# Mutations in a nanobody designed against a Lachnospiraceae dTTP/UTP pyrophosphatase

The starting design is a 123-residue nanobody that rests all three of its complementarity-determining regions (CDRs) against a loop-rich surface of dTTP/UTP pyrophosphatase from Lachnospiraceae. All structures and binding effects here come from computation, not measurement.

Target sequence: MIDQQDVLVLASQSPRRRELLSRVGIAFRVTPSTVEERITKTAPDEVVRELSFQKAEDVASKEPEGVWVLGADTVVALAGKILGKPADAEEAKDMLRQLSGRSHSVYTGVTLYRRMDGKTTAETFSEETKVTFYPMTEDEICRYVDSGDPMDKAGAYGIQGPAAAFIQCIEGDYNNVVGLPVAAVYQRWKEILRHGK

Starting design: EVQLVESGGGLVQPGGSLRLSCAASGFSFSVSYMSWVRQAPGKGLEWIGRINTLDSARYNPSLKSLVTISRDNSKNTLYLQMNSLRAEDTATYYCARAFRGVPGGIIDGLDYWGQGTTVTVSS

Here is the predicted structure of the unmutated complex.
């Protein structure tokens, strides 16, 4: 496990991201980002890279020099169009009808950021996981939406909840769909610790 | 810098129609959720509706039959079509952005607002 002096600062309040970092034994603490999101890109992978960087940079400005900050952002994209959270149950049903029987992608952008001696070091990458849904009946969609699980989630579903019954397969990192490609994060962090100390 | 500029307000007679525009700049309009909100004189803010990134709109149920929200991503412009206007529709009308969307009827998650355009419905 990583010793105490190598504590990463997570620029996210996401419970799922905290749990994933804990699971792989990365020592961390939380400083939430408060930056207003400024989106200049349109491609989903570029959007999440841009936003992950903004969040990491914001938190790094609030932290002492030499501290590594992890910024992250996750979007659900269907045919290149980013799906947000549903406004109401009917929008949740509409989103699920569009995902039904099709493949879509989940993108997470990650930035590892440090300020030291007036110099900024930043490593930014994105991870794509393709998710394929079985066709869903109207009754299945209605029952899932009635559970309330979709209402606080981009694309109107969460892979860790009841929607698991409808996911035919994924291509890529499961944890990326949860909220963080934590294996890729671990590998990058390990390299940083080996070379950057 | 993010800018939202509403236009198309003015005086209109009861029963009339009006189309408001909101010109957006400084951000990626096509990947953003966009909302219309109004404030009648002496009243609080009233959410009108929202259009998502798939160009599907959701509306305040009390206004649903009176309004249509649309967007033109090639012009970075959001529209509000209002029909059969009544005196009680007199208000300042604002466009606002929420990249990730917010539940319908909630205004607190709207992060950028225009300055508003005033619509007066009077004979």
């Amino acid at each position: 496990m990583i010793d105490q002096q190598d504590v990463l600062v997570l620029a996210s309040q996401s419970p799922r991201r905290r749990e994933l970092l804990s699971r792989v034994g990365i020592a961390f603490r939380v400083t939430p980002s408060t930056v207003e999101e400024r989106i200049t890109k349109t491609a989903p992978d570029e959007v999440v890279r841009e936003l992950s960087f903004q969040k990491a940079e914001d938190v790094a400005s609030k932290e002492p020099e030499g501290v590594w900050v992890l910024g992250a952002d996750t979007v659900v994209a269907l045919a290149g169009k980013i799906l947000g959270k549903p406004a109401d149950a009917e929008e949740a049903k509409d989103m699920l009808r569009q995902l039904s029987g099709r493949s879509h992608s989940v993108y997470t952008g990650v930035t590892l950021y440090r300020r030291m001696d007036g110099k900024t070091t930043a490593e930014t990458f994105s991870e794509e996981t393709k998710v394929t849904f079985y066709p869903m009946t109207e009754d299945e969609i209605c029952r899932y939406v009635d559970s309330g699980d979709p209402m606080d989630k981009a694309g109107a579903y969460g892979i860790q909840g009841p929607a698991a019954a409808f996911i035919q397969c994924i291509e890529g990192d499961y944890n990326n769909v949860v909220g963080l490609p934590v294996a890729a994060v671990y590998q990058r962090w390990k390299e940083i610790l080996r070379h950057g100390k | 810098e993010v800018q939202l500029v509403e236009s198309g307000g003015g005086l209109v007679q009861p029963g009339g129609s009006l189309r408001l525009s909101c010109a957006a700049s400084g951000f990626s309009f096509s990947v953003s959720y966009m909302s219309w909100v109004r404030q009648a004189p002496g009243k609080g803010l009233e959410w009108i509706g929202r259009i998502n990134t798939l160009d599907s709109a959701r509306y305040n149920p009390s206004l649903k039959s009176l309004v249509t929200i649309s967007r033109d991503n090639s012009k970075n412009t959001l529209y509000l079509q209002m029909n059969s206007l009544r005196a009680e529709d007199t208000a300042t009308y604002y466009c606002a952005r929420a990249f990730r969307g917010v539940p319908g009827g909630i205004i607190d998650g709207l992060d950028y607002w225009g300055q508003g355009t005033t619509v007066t419905v009077s004979s």

Numbering is sequential along each chain and follows no antibody scheme. In CDR1, Ser28 hydrogen-bonds to the backbone of target Ile39, Thr40 and Lys41. CDR2 lies along the target stretch from Lys81 to Glu91, presenting Arg50 and Arg58 to its acidic residues. In CDR3, Phe99 rests against target Ile39 and Leu51, while Arg100 forms salt bridges with target Glu37 and Asp73. Each mutant is made from the best design so far, called the baseline, and compared with it.

1. Asn52→Arg in CDR2 comes out behind in the prediction. The asparagine hydrogen-bonds to target Glu91, whereas the mutant has no reliable modelled pose. Arginine could in principle pair with a glutamate, but it may be too long for a position where a short amide already reaches its partner. Asn52 stays.

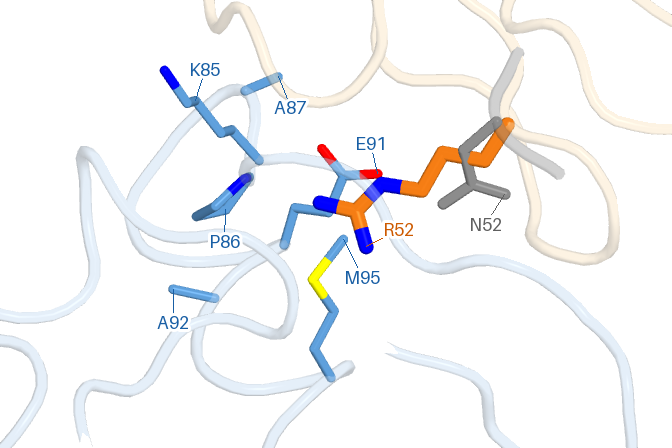
Asn52→Arg laid onto the baseline pose, with the old side chain gray, the new one orange and target residues, including Lys85, Glu91 and Met95, blue. Each close-up shows one of several predicted models, with close polar atoms joined by dashes; the description keeps to bonds found in a majority of the models.

2. Phe27→Ile and Tyr33→Lys in CDR1, together with Arg100→Tyr in CDR3, give a predicted loss. In the baseline, Phe27 grazes target Ile39, Tyr33 lies against target Gly84 and bonds to its backbone, and Arg100 pairs with target Glu37 and Asp73. The mutant cannot be placed confidently and is dropped. Losing the salt bridges is a plausible cost, but no single mutation can be blamed.

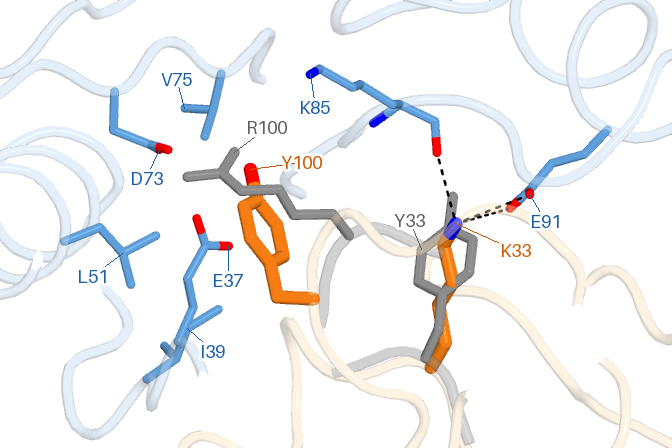
Arg100→Tyr and Tyr33→Lys, with target residues including Glu37, Asp73, Lys85 and Glu91.

3. Met34→Phe in CDR1 leaves predicted affinity about the same. Neither side chain touches the target consistently, which probably explains the tolerance. Binder Phe99 gains a contact with target Val47 without evident benefit, and the baseline keeps Met34.

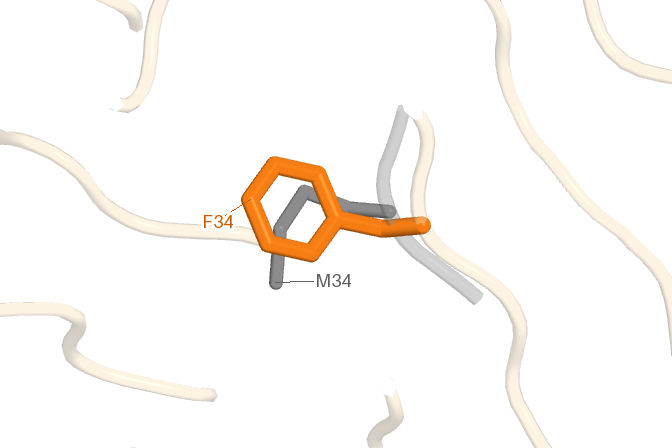
Met34→Phe, with no target residue close enough to be drawn.

4. Leu54→Asn in CDR2 is predicted to be harmful. Leucine nestles against target Lys81 and Leu83, and with asparagine the pose becomes uncertain. A polar amide is probably a poorer partner for a leucine and the hydrocarbon portion of a lysine. Leu54 is retained.

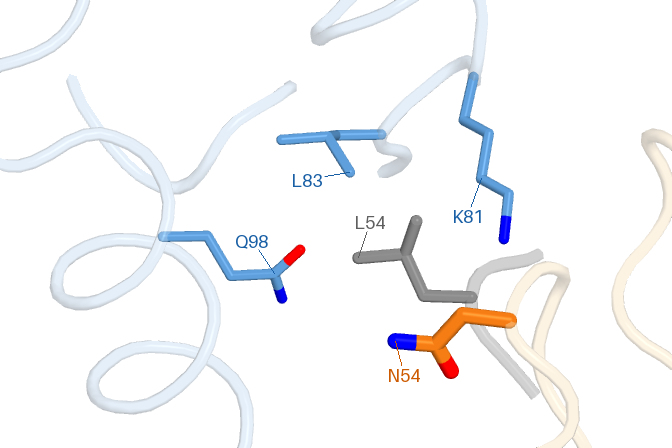
Leu54→Asn beside target Lys81, Leu83 and Gln98.

5. With Arg58→Tyr in CDR2, predicted affinity increases. Arginine touches target Asp88 and Glu91 and forms a salt bridge with Asp88. Tyrosine keeps the Glu91 contact and hydrogen-bonds to target Asp94 instead. A rigid ring tipped with a hydroxyl may fit this helix better than a flexible charged chain does. This mutant becomes the baseline.

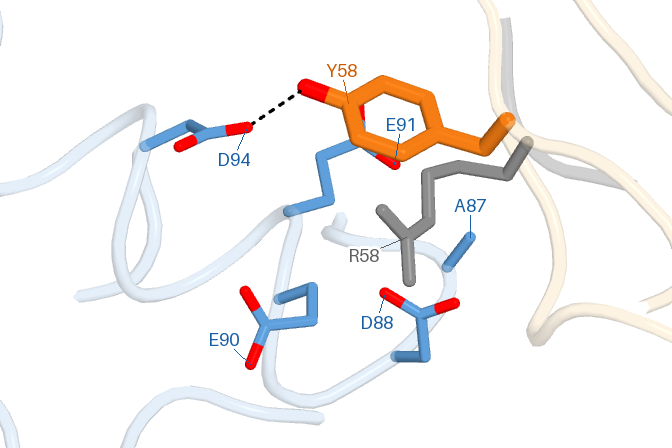
Arg58→Tyr with target Asp88, Glu90, Glu91 and Asp94.

6. Tyr112→Arg in CDR3 is predicted to be harmless but brings no gain. A hydrogen bond to target Glu36 becomes a salt bridge. Binder Arg97 also pairs with Glu36 but gives up its bond to the backbone of target Glu37, so the changes may offset one another. Tyr112 stays.

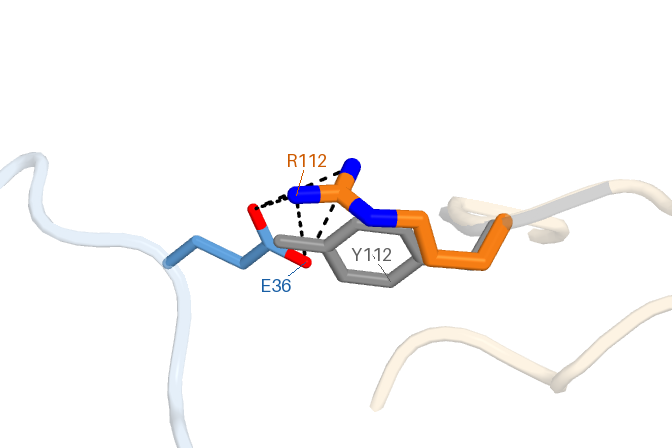
Tyr112→Arg next to target Glu36.

7. Combining Arg50→Trp and Asn52→Arg in CDR2 with Gly101→Gln in CDR3 produces a large predicted loss. Arg50 and Asn52 both engage target Glu91 in the baseline, while Gly101 only brushes target Lys85. No dependable pose emerges for the mutant, perhaps because both partners of Glu91 become bulkier. Asn52→Arg was already unfavorable alone, but the share of each mutation here is unknown. None is kept.

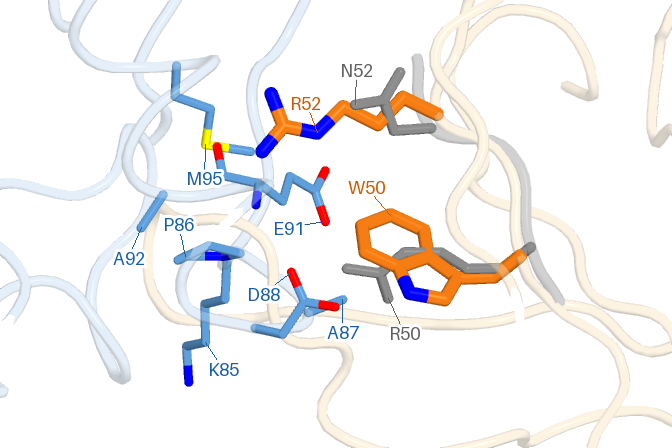
Arg50→Trp and Asn52→Arg laid onto the baseline pose, near target Ala87, Asp88 and Glu91.

8. Predicted affinity decreases sharply with Arg50→Asp in CDR2. Arginine rests on target Ala87 and forms a salt bridge with Glu91, while the aspartate mutant has no trustworthy placement. Repulsion from target Glu91 and nearby Asp88 is a likely cause. The baseline is unchanged.

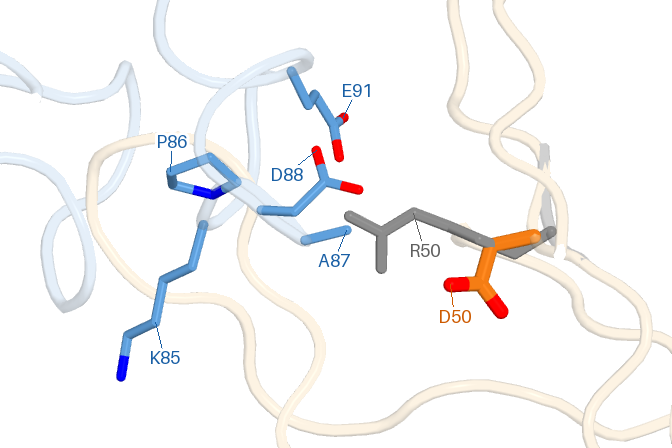
Arg50→Asp superposed on the baseline pose, with target Ala87, Asp88 and Glu91.

9. The mutant carrying Ser28→Thr and Val31→Arg in CDR1 and Thr53→Leu in CDR2 comes out far behind in the prediction. In the baseline, Ser28 bonds to the target backbone from Ile39 to Lys41, Val31 touches target Ile39, Thr42 and Ile82, and Thr53 bonds to the Ile82 backbone. The mutant's pose is unresolved. All three replacements are larger and may crowd these close contacts, though their effects cannot be separated. They are discarded.

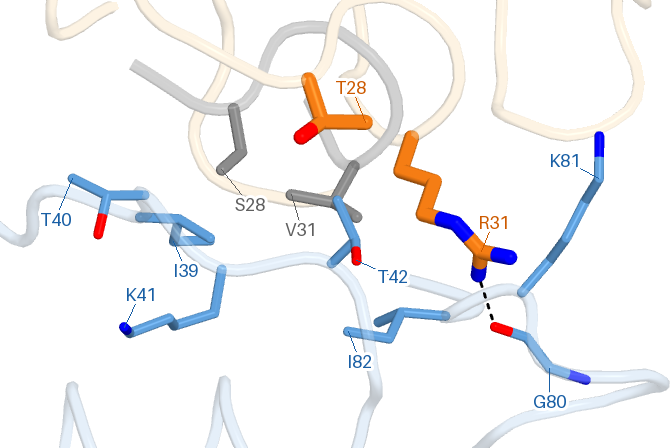
Ser28→Thr and Val31→Arg, with target residues including Ile39, Thr40, Thr42 and Ile82.

10. Arg50→Gln in CDR2 produces a large predicted gain. Glutamine preserves the contact with target Ala87 and replaces the salt bridge to Glu91 with a hydrogen bond. The contacts alone do not explain so large an effect. A neutral amide may be easier to accommodate and shed water more cheaply than arginine, while avoiding the repulsion expected of aspartate. Gln50 joins Tyr58 in the baseline.

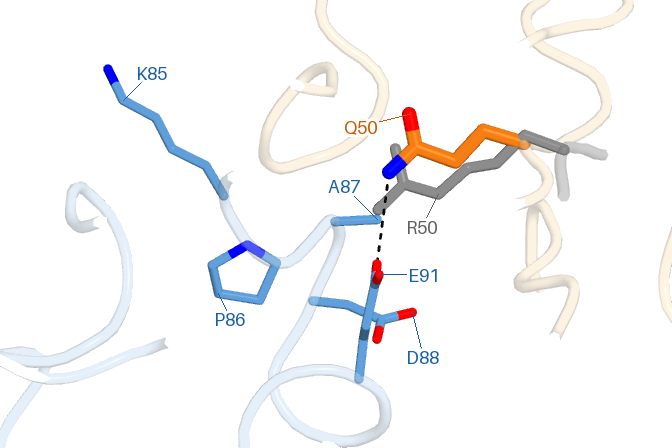
Arg50→Gln with target Ala87, Asp88 and Glu91.

11. Ser32→Phe in CDR1 is predicted to be very harmful. Serine has no stable target contact, whereas phenylalanine reaches target Ile39 and Thr42. Binder Thr53 and Phe99 also gain contacts, with target Lys81 and Glu37 respectively. However, binder Ser28 loses both its hydrogen bonding and its packing with Ile39, suggesting that the ring disrupts interactions worth more than those it adds. Ser32 stays.

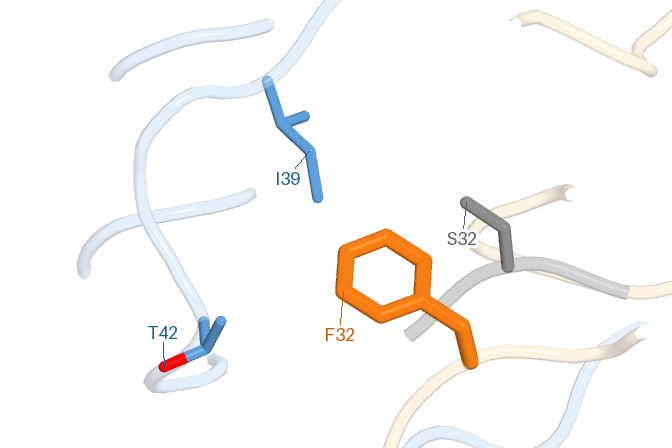
Ser32→Phe beside target Ile39 and Thr42.

12. Val102→Thr in CDR3 comes out about level in the prediction. The two side chains are similar in shape and both merely skim target Ala87, so the hydroxyl probably has little to engage. Binder Phe99 loses contact with target Val47 at no apparent cost. The baseline stands.

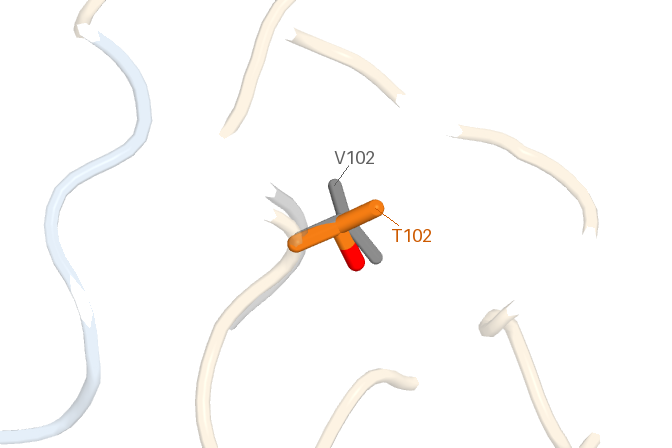
Val102→Thr, with no target residue near enough to show.

13. With Ser28→Glu in CDR1, predicted affinity decreases steeply. Serine lies against target Ile39 and Thr40 and hydrogen-bonds to their backbone and that of Lys41. Glutamate loses all of this and touches only target Thr42. Its longer side chain lacks a hydroxyl donor and probably keeps the two backbones apart. Ser28 is retained.

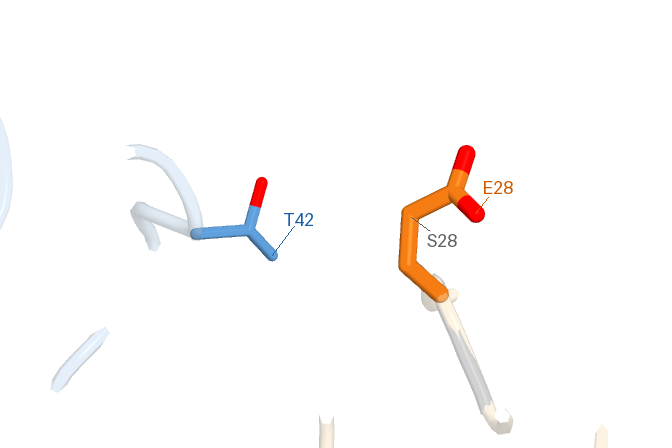
Ser28→Glu near target Thr42, with the old binder laid onto the new pose.

14. The reversion Tyr58→Arg in CDR2 gives a large predicted loss. Tyrosine spans target Glu90, Glu91 and Asp94 and hydrogen-bonds to the last. Arginine recovers the salt bridge with target Asp88 but leaves Asp94, and binder Gln50 loses its bond to Glu91. A new bond from binder Arg100 to the backbone of target Thr74 apparently does not compensate. Tyr58 stays.

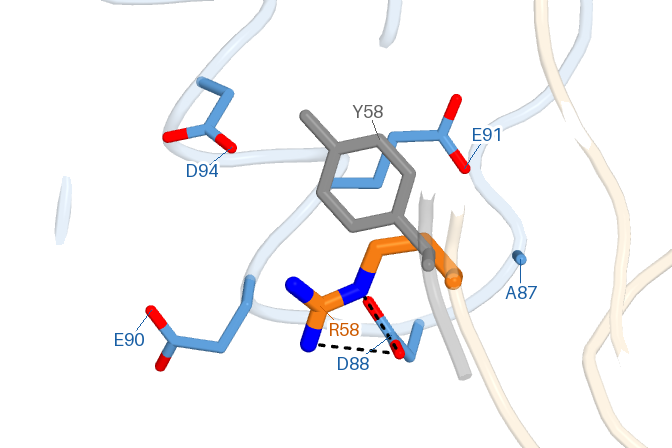
Tyr58→Arg with target Asp88, Glu90, Glu91 and Asp94.

15. Val102→Thr, Ile106→Ser and Gly109→Ala, all in CDR3, together come out ahead in the prediction. Position 102 still only grazes target Ala87, and the other two make no lasting target contact before or after. Elsewhere, binder Tyr33 gains contact with target Leu83, and binder Pro103 with target Lys85, suggesting an indirect effect on loop shape. Val102→Thr alone was neutral, so the gain probably needs at least one of the other mutations. All three enter the baseline.

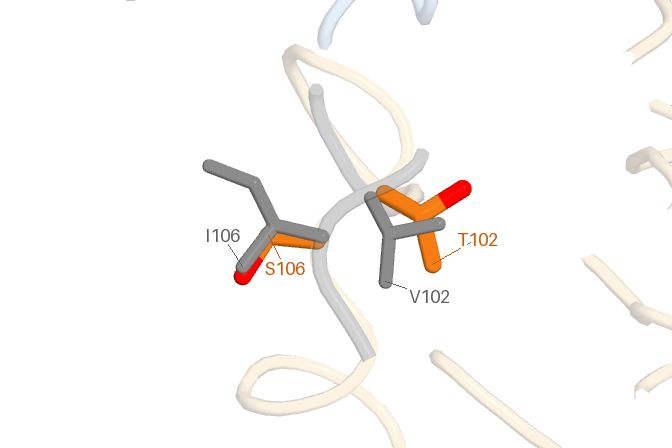
Val102→Thr and Ile106→Ser, with no target residue close enough to appear.

16. Val31→Ile and Met34→Phe in CDR1, with Thr53→Val in CDR2, are predicted to be harmful. Ile31 keeps the contact with target Thr42 and adds Ile39 and Val47, while position 34 still has no steady contact. Val53 lacks threonine's hydroxyl and loses the bond to the target Ile82 backbone. Binder Phe99 gains Ile82, but binder Tyr33 and Gln50 lose target Leu83 and Ala87 respectively. The missing hydrogen bond is a plausible cause, though it is not isolated. The baseline stands.

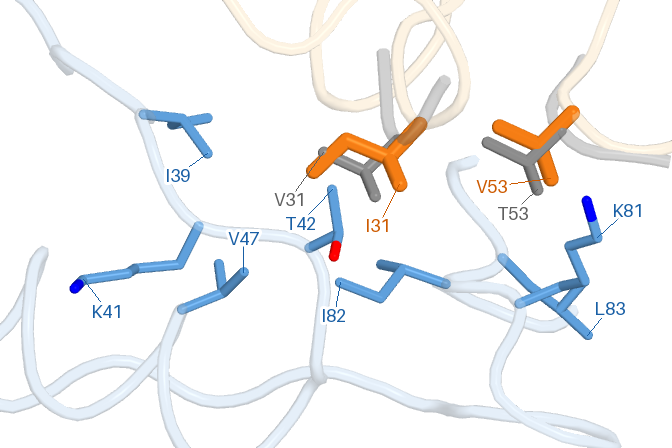
Val31→Ile and Thr53→Val, with target residues including Ile39, Thr42, Val47 and Ile82.

17. Tyr58→Arg, now in the baseline with the altered CDR3, again falls far behind in the prediction. Arginine once more trades the hydrogen bond to target Asp94 for a salt bridge with Asp88. This time binder Gln50 keeps its bond, which suggests that the preference for tyrosine arises at position 58 itself. Tyr58 is kept.

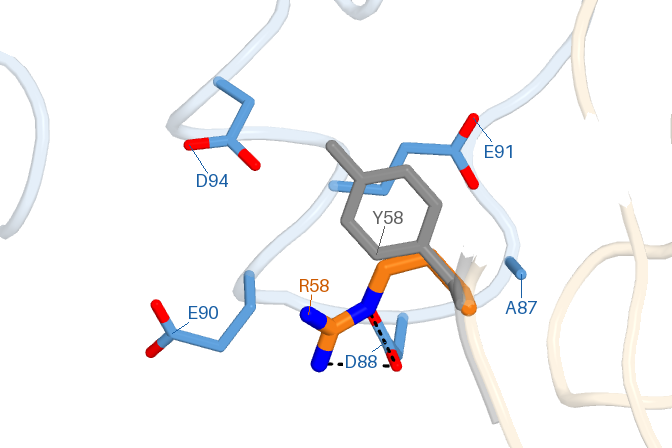
Tyr58→Arg among target Ala87, Asp88, Glu90, Glu91 and Asp94.

18. Asn52→Asp in CDR2 brings a large predicted loss. Asparagine hydrogen-bonds to target Glu91, and the mutant has no well-defined pose. Aspartate is nearly the same size but replaces a donor with a negative charge, which probably repels the glutamate. Together with the arginine result, this points to a need for a short, neutral donor. Asn52 stays.

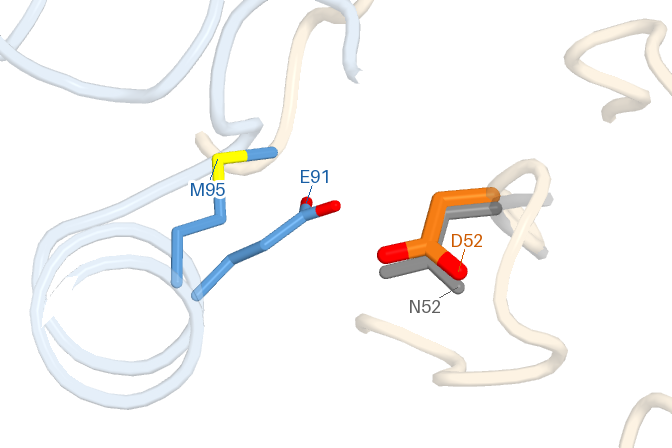
Asn52→Asp laid onto the baseline pose, with target Glu91 and Met95.

The best design overall is mutant 15, which carries Arg50→Gln, Arg58→Tyr, Val102→Thr, Ile106→Ser and Gly109→Ala. It comes out far ahead of the starting design in the prediction, and its interface is modelled with confidence.

Final design: EVQLVESGGGLVQPGGSLRLSCAASGFSFSVSYMSWVRQAPGKGLEWIGQINTLDSAYYNPSLKSLVTISRDNSKNTLYLQMNSLRAEDTATYYCARAFRGTPGGSIDALDYWGQGTTVTVSS

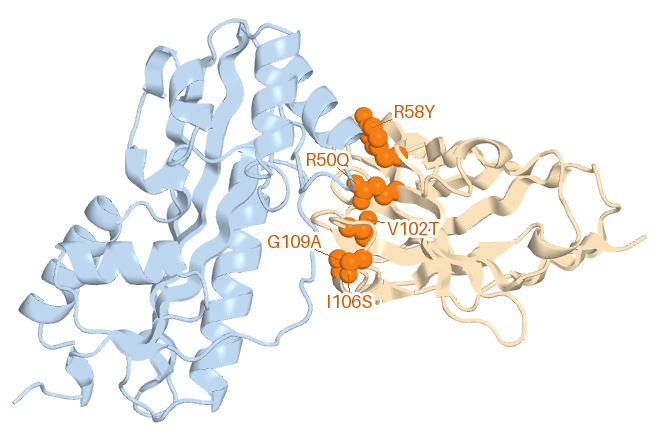
The whole final complex, with the target pale blue, the binder pale orange and the side chains that differ from the start as orange spheres.

Against the target's acidic stretch from Asp88 to Asp94, the predictions favor neutral hydrogen-bond donors: binder Gln50 and Asn52 for target Glu91, and binder Tyr58 lying along the helix to reach Asp94. Arginine fares worse at all three positions despite its complementary charge, and aspartate is strongly disfavored at 50 and 52.

Along the target's loops, the predictions favor a small hydroxyl side chain at binder position 28, where serine bonds to the backbone from Ile39 to Lys41, and nonpolar Leu54 against target Lys81 and Leu83. They argue against glutamate at 28 and a bulky ring at 32, even though that ring adds contacts.

The favored design also keeps Tyr33 and Thr53 bonded to the target backbone and Arg100 paired with target Glu37 and Asp73, although these were changed only in combinations. Phe99, never mutated, covers the hydrophobic patch of target Ile39, Val47 and Leu51. CDR3 positions with little direct contact appear to leave room for tuning the loop around these anchors.